The target was Immunity protein 35.

Target sequence: MIKWEQVKRDDVVRAIQEYDRLGPESFFAEHGFGYATTYELVWEDRYYPPKAILGTAYELATGHRLGSGDFEGGKSGAVRVLGRLGFTVQPQRPAR

Starting antibody Fv: VH: EVTLKESGPALVKPTQTLTLTCTFSGFSLSDPRATAGWIRQPPGKALEWLANINYLDQEEYNPSLKNRLTISKDTSKNQVVLTMTNMDPVDTATYYCARLSKQMIHVWGQGTMVTVSS VL: DIQMTQSPSSLSASVGDRVTITCLASEDILNVLAWYQQKPGKAPKLLIYAASRLQSGVPSRFSGSGSGTDYTLTISSLQPEDFATYYCQQYLYYPLTFGGGTKVEIK

Co-folded model of the target and the binder:
């Protein structure tokens, strides 16, 4: 059972900063997950994969590692949890 | 060219309820990138954050004022509304509407001065 | 709640001077900090976000630095139009909180 109430805003920001430090390829190798397909997390003029960030934030908060298959990424999952914490999650921008 | 314009009374008596409306132009409140909020500034004093509402209608309130504040939006009118109950002279301030893009206050309204006195 | 303490509360400087303003957070805010400029009678204007990133359209004489709890806004060569009050703001934790402000006066 995933206890999303244990994730705080600073856990999410630390995961974001780890993503920025490592870059996407190294981040996914270290933490799992992959590129966003439907939604994107927007933070400080940059864009992040919501599932990857939230799953990593959960590990930072609890020590419990999650995989991509353990929870939903959409409005019933990662979008809802991140939104409850006050983060902006939007439909993914069209590719250019 | 996103602009925000506050409207509401300039003078409120103690104990009355203040209602302020913010009208957005150049941007839709149904846009998932939008969080709208309210900040106030008493004369000569620092800025104080009041409340936010995002595109999912999730609300956050300053806990020191939580029981007095209600934030809502009307996407059909592209408006955000702040209601503050039981006004007191210490609530005299300029009230700013804001668009909180990326968790920062990216666009500010011009502000509206609200004076609370008998 | 995160308390933001700015210093000095006011300062006077000459055109061309290097000006520094400091902001101390009561806890680590992970560089999640903005700086605003407010001129009398006007709404604040965003200058810096993420502690060090310059907002589009802001002159390059403005810069931000710091980490953890200690942050600094620097104006490398003060101009007459820089007369204003400056505020820091953390946006990591709710409630969002501002520093008390620093009034910069031109001699």
């Amino acid at each position: 059972m995933i206890k999303w109430e244990q994730v705080k805003r600073d856990d999410v920001v630390r995961a974001i900063q780890e993503y920025d430090r490592l870059g996407p390829e190294s981040f996914f190798a270290e933490h799992g997950f992959g590129y966003a397909t439907t939604y994107e997390l927007v933070w400080e003029d940059r864009y992040y994969p919501p599932k990857a960030i939230l799953g990593t934030a959960y590990e930072l908060a609890t020590g419990h590692r999650l995989g991509s298959g353990d929870f939903e990424g959409g409005k019933s999952g990662a979008v809802r949890v991140l939104g409850r914490l006050g983060f902006t999650v939007q439909p993914q921008r069209p590719a250019r | 060219e996103v602009t925000l314009k506050e409207s509401g009374p300039a003078l409120v008596k103690p104990t009355q309820t203040l209602t302020l409306t913010c009208t957005f132009s150049g941007f839709s409140l149904s846009d998932p990138r939008a969080t709208a909020g309210w900040i106030r500034q008493p004369p000569g004093k620092a800025l104080e954050w009041l409340a936010n509402i995002n595109y999912l209608d999730q609300e956050e309130y300053n806990p020191s004022l939580k029981n007095r504040l209600t934030i809502s939006k009307d996407t059909s009118k592209n408006q955000v509304v702040l209601t503050m109950t039981n006004m007191d002279p210490v609530d005299t301030a300029t009230y700013y509407c804001a668009r909180l893009s990326k968790q920062m206050i990216h666009v500010w309204g011009q502000g509206t001065m609200v004076t609370v006195s008998s | 709640d995160i308390q933001m303490t700015q210093s000095p509360s006011s300062l006077s400087a000459s055109v061309g001077d290097r000006v520094t303003i400091t902001c101390l957070a009561s806890e680590d805010i992970l560089n999640v900090l903005a700086w605003y400029q407010q001129k009398p009678g006007k709404a604040p204007k965003l200058l810096i976000y993420a502690a060090s990133r310059l907002q589009s359209g802001v002159p390059s004489r403005f810069s931000g630095s710091g980490s953890g709890t200690d942050y600094t806004l620097t104006i490398s060569s003060l101009q007459p139009e820089d007369f204003a009050t400056y505020y820091c703001q953390q946006y990591l934790y709710y409630p969002l909180t501002f520093g008390g402000g620093t009034k910069v006066e031109i001699k």

All structures and binding outcomes here were computational predictions, and none was tested by experiment.

The first variant carried arginine in place of H:Lys102 and isoleucine in place of L:Tyr94 (H: and L: mark the antibody's heavy and light chains, each numbered sequentially; target residues have no prefix). H:Lys102, in CDR-H3, formed a salt bridge with Asp45, and L:Tyr94, in CDR-L3, lay against Arg9. With both swapped in, the Fv ended up a weaker predicted binder, and the starting design remained the template, the best design so far. The arginine bridged Glu44 and Asp45 and touched Trp43, but the isoleucine found no lasting partner, and H:Gln103 and L:Tyr49 lost packing contacts. These losses may have outweighed the added salt bridge.

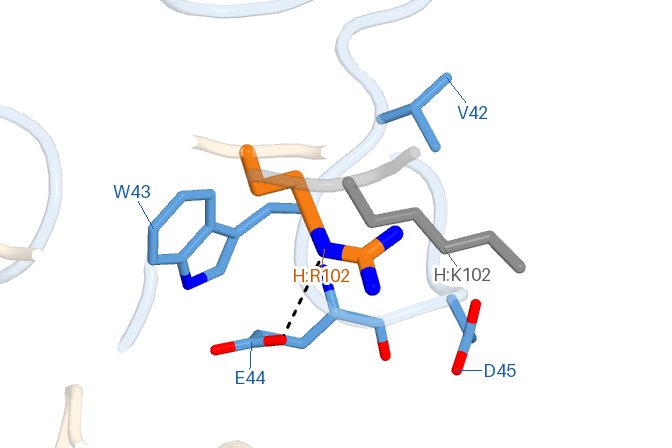
Arginine in place of H:Lys102 near Trp43, Glu44 and Asp45, with the old side chain gray, the new one orange and target residues blue. In every panel, a dashed line is a polar contact in that particular model; the text goes by what most predictions agree on, which may be fewer bonds.

Glutamate was next tried in place of H:Tyr55, a CDR-H2 residue hydrogen-bonded to the backbone of Val89. Predicted affinity following this mutation turned out much lower. The glutamate only grazed Phe87, Thr88 and Val89. Shorter than tyrosine and lacking its hydroxyl donor, it probably could not engage this strand in the same way.

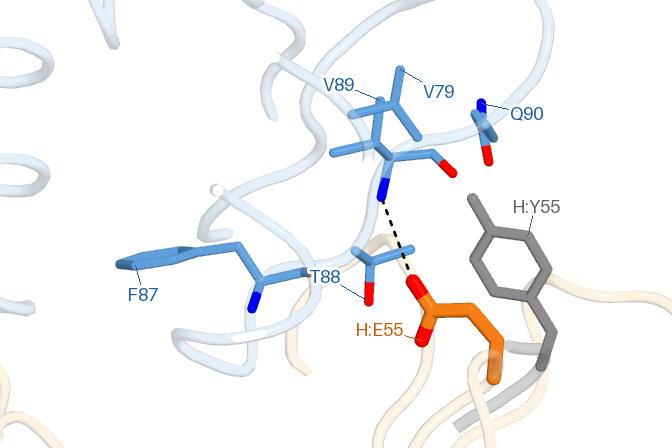
Glutamate in place of H:Tyr55, beside Phe87, Thr88 and Val89.

In CDR-H3, aspartate in place of H:Lys102 was combined with serine in place of H:Gln103. The lysine had paired with Asp45, while the glutamine touched Trp43 and bonded to the Gly86 backbone. The prediction flagged this variant as probably far tighter, and it became the template. H:Asp102 rested on Trp43 and hydrogen-bonded to the Glu44 backbone, whereas H:Ser103 merely brushed Arg9. Shorter side chains may have seated the loop better despite the lost salt bridge, although neither mutation was tested alone.

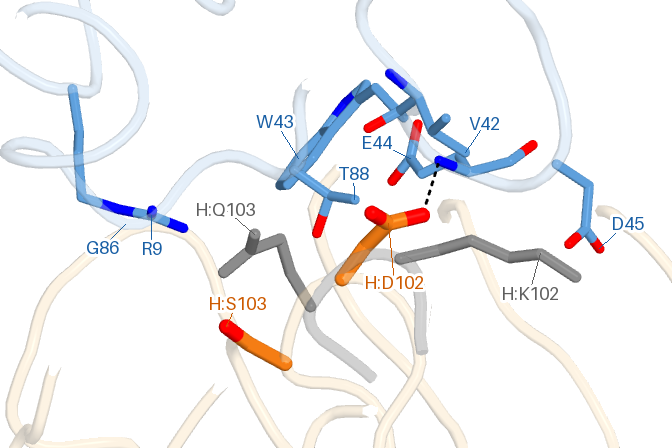
Aspartate in place of H:Lys102 and serine in place of H:Gln103, with Arg9, Trp43, Glu44, Asp45 and Gly86.

In CDR-L3, lysine was put in place of L:Tyr91 and tyrosine in place of L:Leu92. Both original residues bonded to Arg9 through their backbones. L:Tyr91 also contacted Trp43 and hydrogen-bonded to Glu44, and L:Leu92 lay against Asp10 and Val13. Upon these mutations, the complex was predicted to form far less readily. The Fv could not be placed reliably, so the new contacts were unknown. Lost aromatic packing or crowding at the target helix could have contributed.

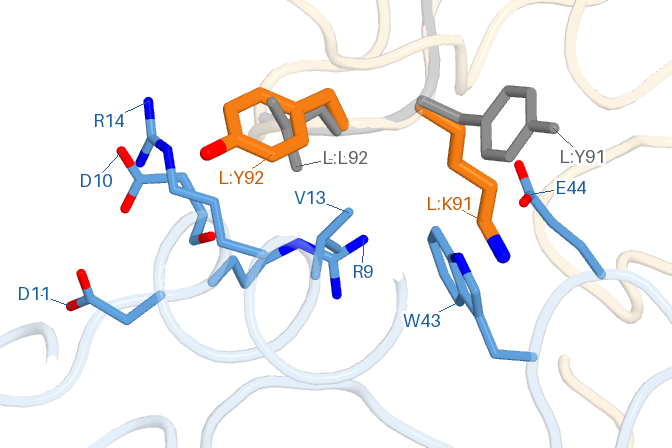
Lysine in place of L:Tyr91 and tyrosine in place of L:Leu92, laid onto the template's pose near Arg9, Asp10, Val13, Trp43 and Glu44.

Another variant had tyrosine in place of H:Asp102, which contacted Trp43 and the Glu44 backbone. With this swap, the Fv ended up a much weaker predicted binder. Its position on the target was uncertain, but the result was consistent with a site too confined for a large ring.

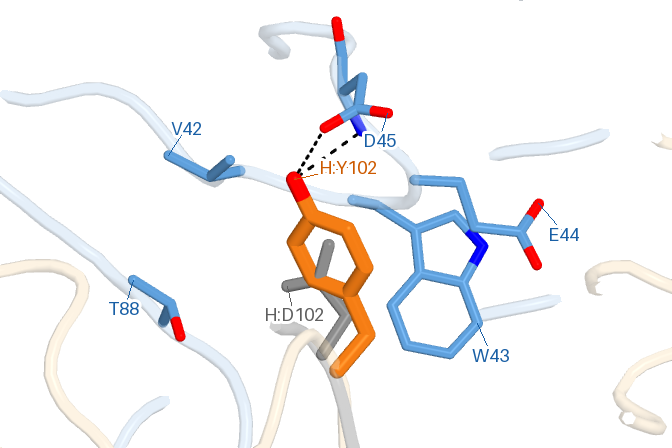
Tyrosine in place of H:Asp102, with Val42, Trp43, Glu44, Asp45 and Thr88.

Leucine in place of H:Tyr55 was paired with asparagine in place of L:Tyr49. The former tyrosine bonded to the Val89 backbone; the latter, a framework residue, lay across Glu44 and Asp45 and bonded to Asp45. Computed affinity turned out lower than the template's. H:Leu55 made no persistent contact, while L:Asn49 hydrogen-bonded to Glu44. H:Asp102 also sat near the like charge of Glu44, and L:Arg53 stopped packing against Arg46. The smaller residues presumably lacked the tyrosines' reach, though their effects could not be separated.

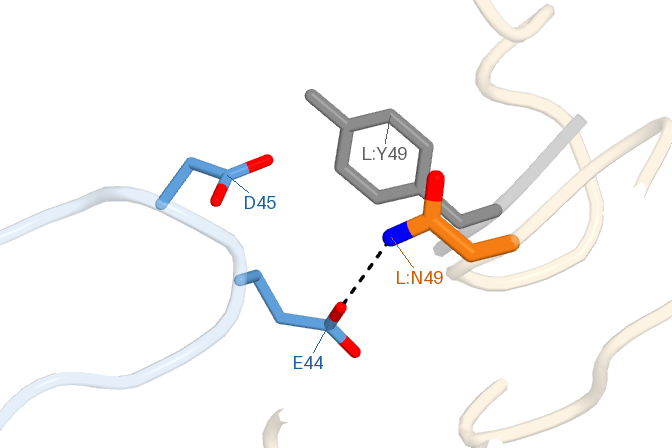
Asparagine in place of L:Tyr49, beside Glu44 and Asp45.

Arginine was then put in place of H:Ile105, a CDR-H3 residue with no stable target contact. This variant was flagged as probably tighter in the prediction and became the template. The arginine only just reached Asp45; H:Arg33 gained contact with Gln90, and H:Asp102 lost its bond to the Glu44 backbone. A positive charge near the acidic Glu44–Asp45 loop may have helped even without close contact.

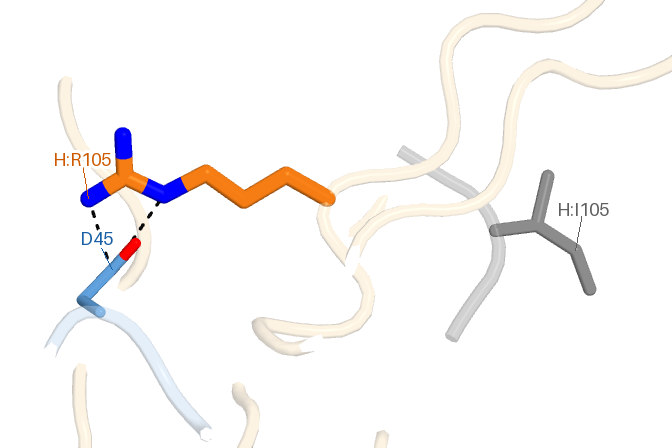
Arginine in place of H:Ile105 near Asp45, with the earlier binder laid onto the variant's pose.

The next mutation was glutamate in place of L:Tyr94, which rested against Arg9. Upon this change, the complex was expected to form less readily. Despite its complementary charge, the glutamate did not engage Arg9, and the contacts of H:Pro32 with Pro91 and H:Arg33 with Gln90 disappeared. Arg9 seemed better served here by a broad aromatic face.

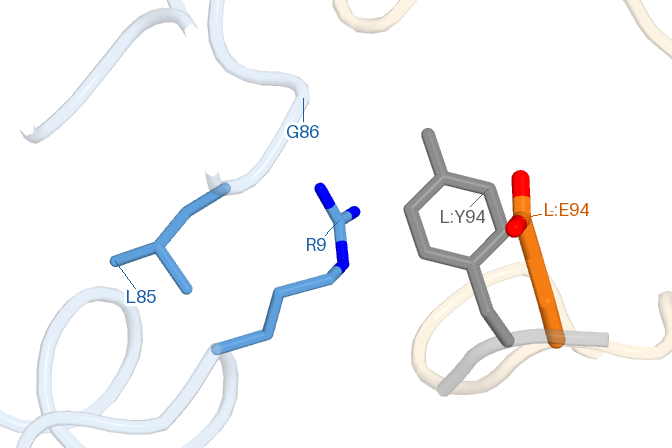
Glutamate in place of L:Tyr94, with Arg9, Leu85 and Gly86.

Tyrosine in place of L:Leu92 was also examined alone. The leucine touched Asp10 and Val13, and its backbone bonded to Arg9. With tyrosine swapped in, the Fv ended up a far weaker predicted binder. No dependable binding geometry emerged, so crowding against the helix remained an inference, but this mutation did not need a change at L:Tyr91 to be damaging.

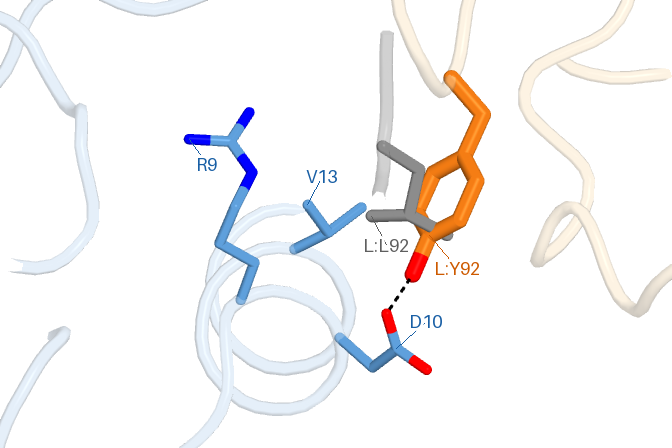
Tyrosine in place of L:Leu92, beside Arg9, Asp10 and Val13.

Aspartate was tried in place of L:Tyr94, the ring lying against Arg9. Modelled affinity turned out much lower. The aspartate held no lasting contact, and the Fv shifted on the target. Isoleucine and glutamate had also lost the Arg9 contact, suggesting that neither aliphatic bulk nor negative charge could stand in for the ring.

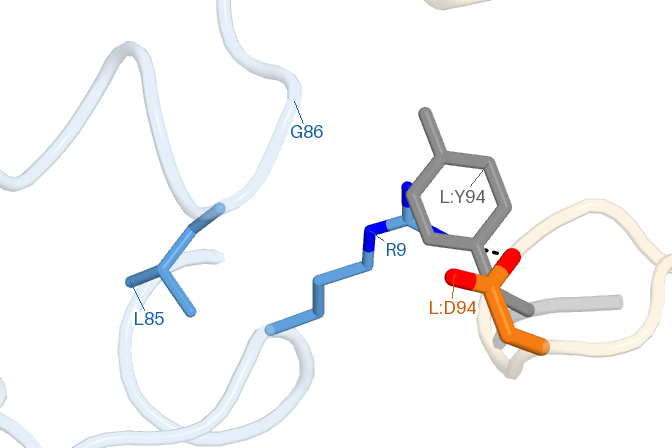
Aspartate in place of L:Tyr94, with Arg9, Leu85 and Gly86.

In CDR-L2, histidine was put in place of L:Arg53, which bonded to the Glu44 backbone and lay against Arg46 despite their like charges. The prediction flagged the variant as probably looser than the template. The histidine kept neither contact, probably for lack of reach. H:Leu56 gained contact with Gly83, but H:Pro32, H:Arg33 and L:Tyr49 lost packing against Pro91, Gln90 and Asp45, respectively.

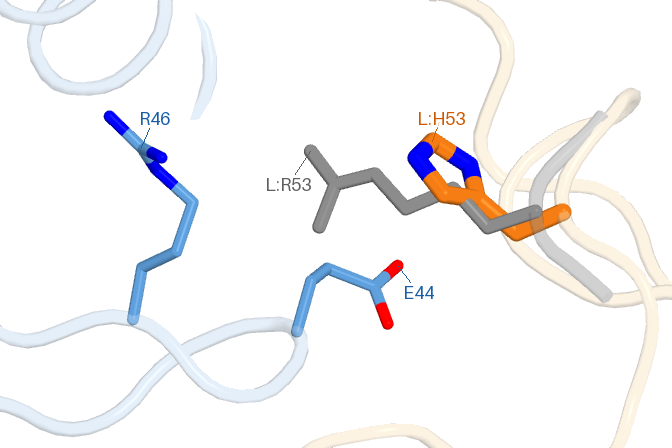
Histidine in place of L:Arg53, near Glu44 and Arg46.

In CDR-L1, asparagine was put in place of L:Val32, which sat against Trp43. Upon this mutation, the complex was predicted to form much less readily. The asparagine only skimmed Val13, Gln17, Trp43 and Glu44, and L:Ala50 lost contact with Glu44, although H:Asp102 gained a backbone bond to Asp45. A polar amide was probably a poor substitute for valine's nonpolar surface beside the indole ring.

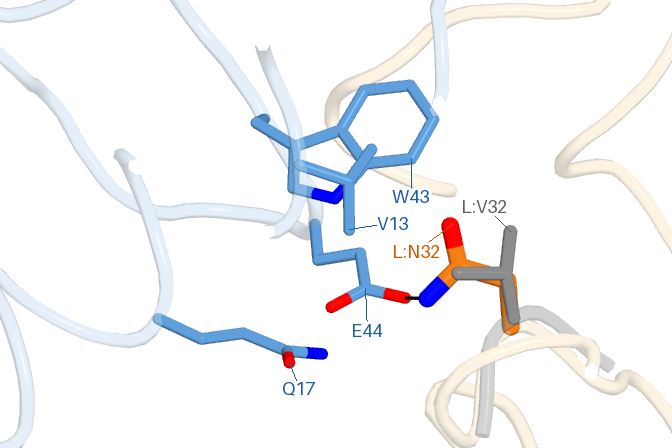
Asparagine in place of L:Val32, among Val13, Gln17, Trp43 and Glu44.

Phenylalanine was tried in place of H:Gln58, a CDR-H2 residue that touched Gly83 and Arg84 and bonded to the Arg84 backbone. With this swap, the Fv ended up a stronger predicted binder and became the template. The ring lay across Arg80, Gly83 and Arg84, and H:Asp102 gained a backbone-to-backbone hydrogen bond with Asp45. Glycine leaves an open patch on a helix, and covering it and the flanking arginines plausibly repaid the loss of the glutamine's hydrogen bond.

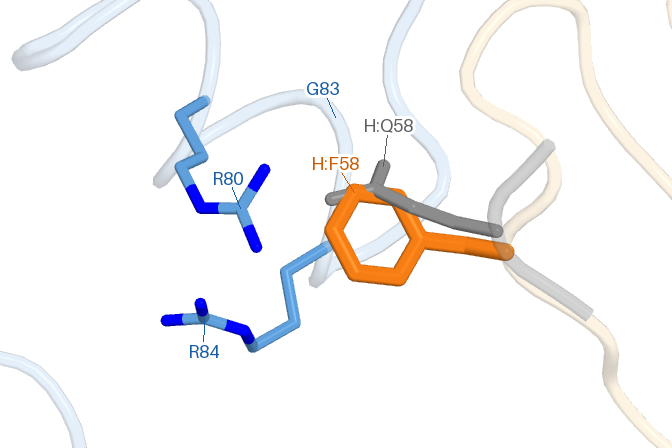
Phenylalanine in place of H:Gln58, with Arg80, Gly83 and Arg84.

Lysine was then put in place of L:Arg53, the partner of Arg46 and the Glu44 backbone. Predicted affinity turned out essentially unchanged, and the template kept its arginine. The lysine stayed near the like charge of Arg46 but retained neither the packing nor the hydrogen bond. Those contacts therefore did not readily explain the histidine result; a long, positive side chain near the acidic loop may have mattered more.

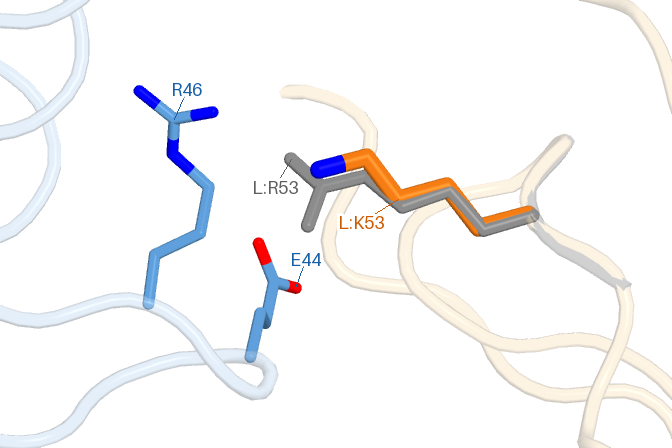
Lysine in place of L:Arg53, near Glu44 and Arg46.

Aspartate in place of L:Leu30 was combined with glycine in place of L:Arg53. The CDR-L1 leucine covered Asp10, Val13 and Arg14 and bonded to Gln17 through its backbone, while the arginine met Glu44 and Arg46. The prediction flagged this pair as probably far looser. No reliable arrangement of the complex was obtained. An acid near Asp10, the removal of the long basic side chain, or both could have been responsible.

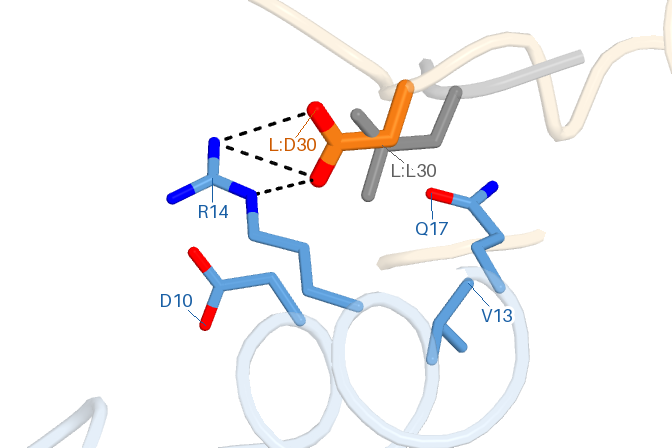
Aspartate in place of L:Leu30, with Asp10, Val13, Arg14 and Gln17.

Glutamine was also tried in place of L:Leu30, which lay along the helix at Asp10, Val13 and Arg14. Upon this mutation, the complex was expected to form less readily. The backbone bond to Gln17 survived, but the side-chain packing did not, and H:Asp102 lost its Val42 contact and its backbone bond to Asp45. The patch around Val13 appeared to prefer a nonpolar partner.

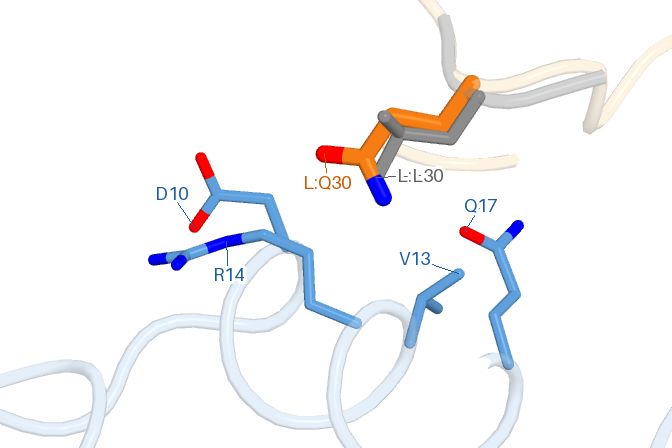
Glutamine in place of L:Leu30, beside Asp10, Val13, Arg14 and Gln17.

Tryptophan was put in place of H:Phe58, which covered Arg80, Gly83 and Arg84. With this swap, the Fv ended up with predicted binding much like that of the template, which was retained. The tryptophan lay against Arg84 and hydrogen-bonded to its backbone; H:Leu56 gained contact with Gly83, and L:Ala50 lost contact with Glu44. The new bond may have offset the ring's narrower coverage of the helix.

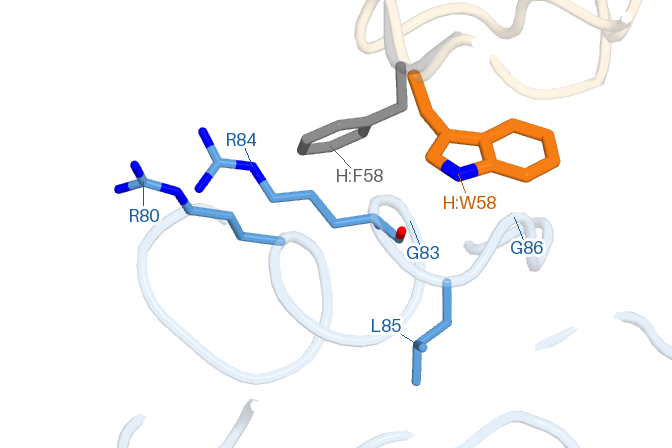
Tryptophan in place of H:Phe58, with Arg80, Gly83 and Arg84.

The best design overall carried phenylalanine in place of H:Gln58, aspartate in place of H:Lys102, serine in place of H:Gln103 and arginine in place of H:Ile105, with the light chain unchanged. Its interface was modelled with confidence, and its predicted binding was far stronger than that of the starting Fv.

Final sequence: VH: EVTLKESGPALVKPTQTLTLTCTFSGFSLSDPRATAGWIRQPPGKALEWLANINYLDFEEYNPSLKNRLTISKDTSKNQVVLTMTNMDPVDTATYYCARLSDSMRHVWGQGTMVTVSS VL: DIQMTQSPSSLSASVGDRVTITCLASEDILNVLAWYQQKPGKAPKLLIYAASRLQSGVPSRFSGSGSGTDYTLTISSLQPEDFATYYCQQYLYYPLTFGGGTKVEIK

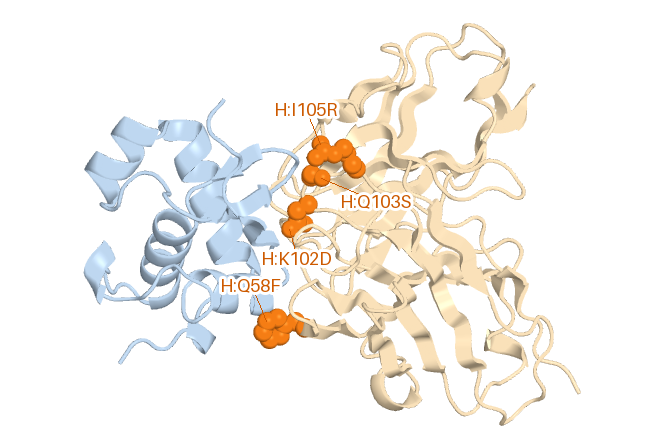
The whole final complex, with the target pale blue, the binder pale orange and side chains that differ from the start as orange spheres.

In the heavy chain, the predictions favored short side chains at H:102 and H:103, tested together as aspartate and serine. In the final model, H:Asp102 lay against Val42, Trp43 and Thr88, hydrogen-bonded to Thr88 and made backbone bonds with Glu44 and Asp45, while H:Arg105 supplied the salt bridge to Asp45. The predictions also favored phenylalanine or tryptophan at H:58, against the helix bearing Arg84, and tyrosine at H:55 to reach the Val89 backbone.

In the light chain, they favored nonpolar L:Leu30 and L:Leu92 around Val13, L:Val32 against Trp43, the L:Tyr94 ring against Arg9, and arginine or lysine at L:53. L:Tyr49 and L:Tyr91 contacted Glu44 and L:Tyr93 contacted Asp10, though none was varied alone. They disfavored tyrosine at H:102 or L:92, polar residues at L:30 or L:32, histidine at L:53, and acids in place of H:Tyr55 or L:Tyr94, even where a positive target residue lay close by.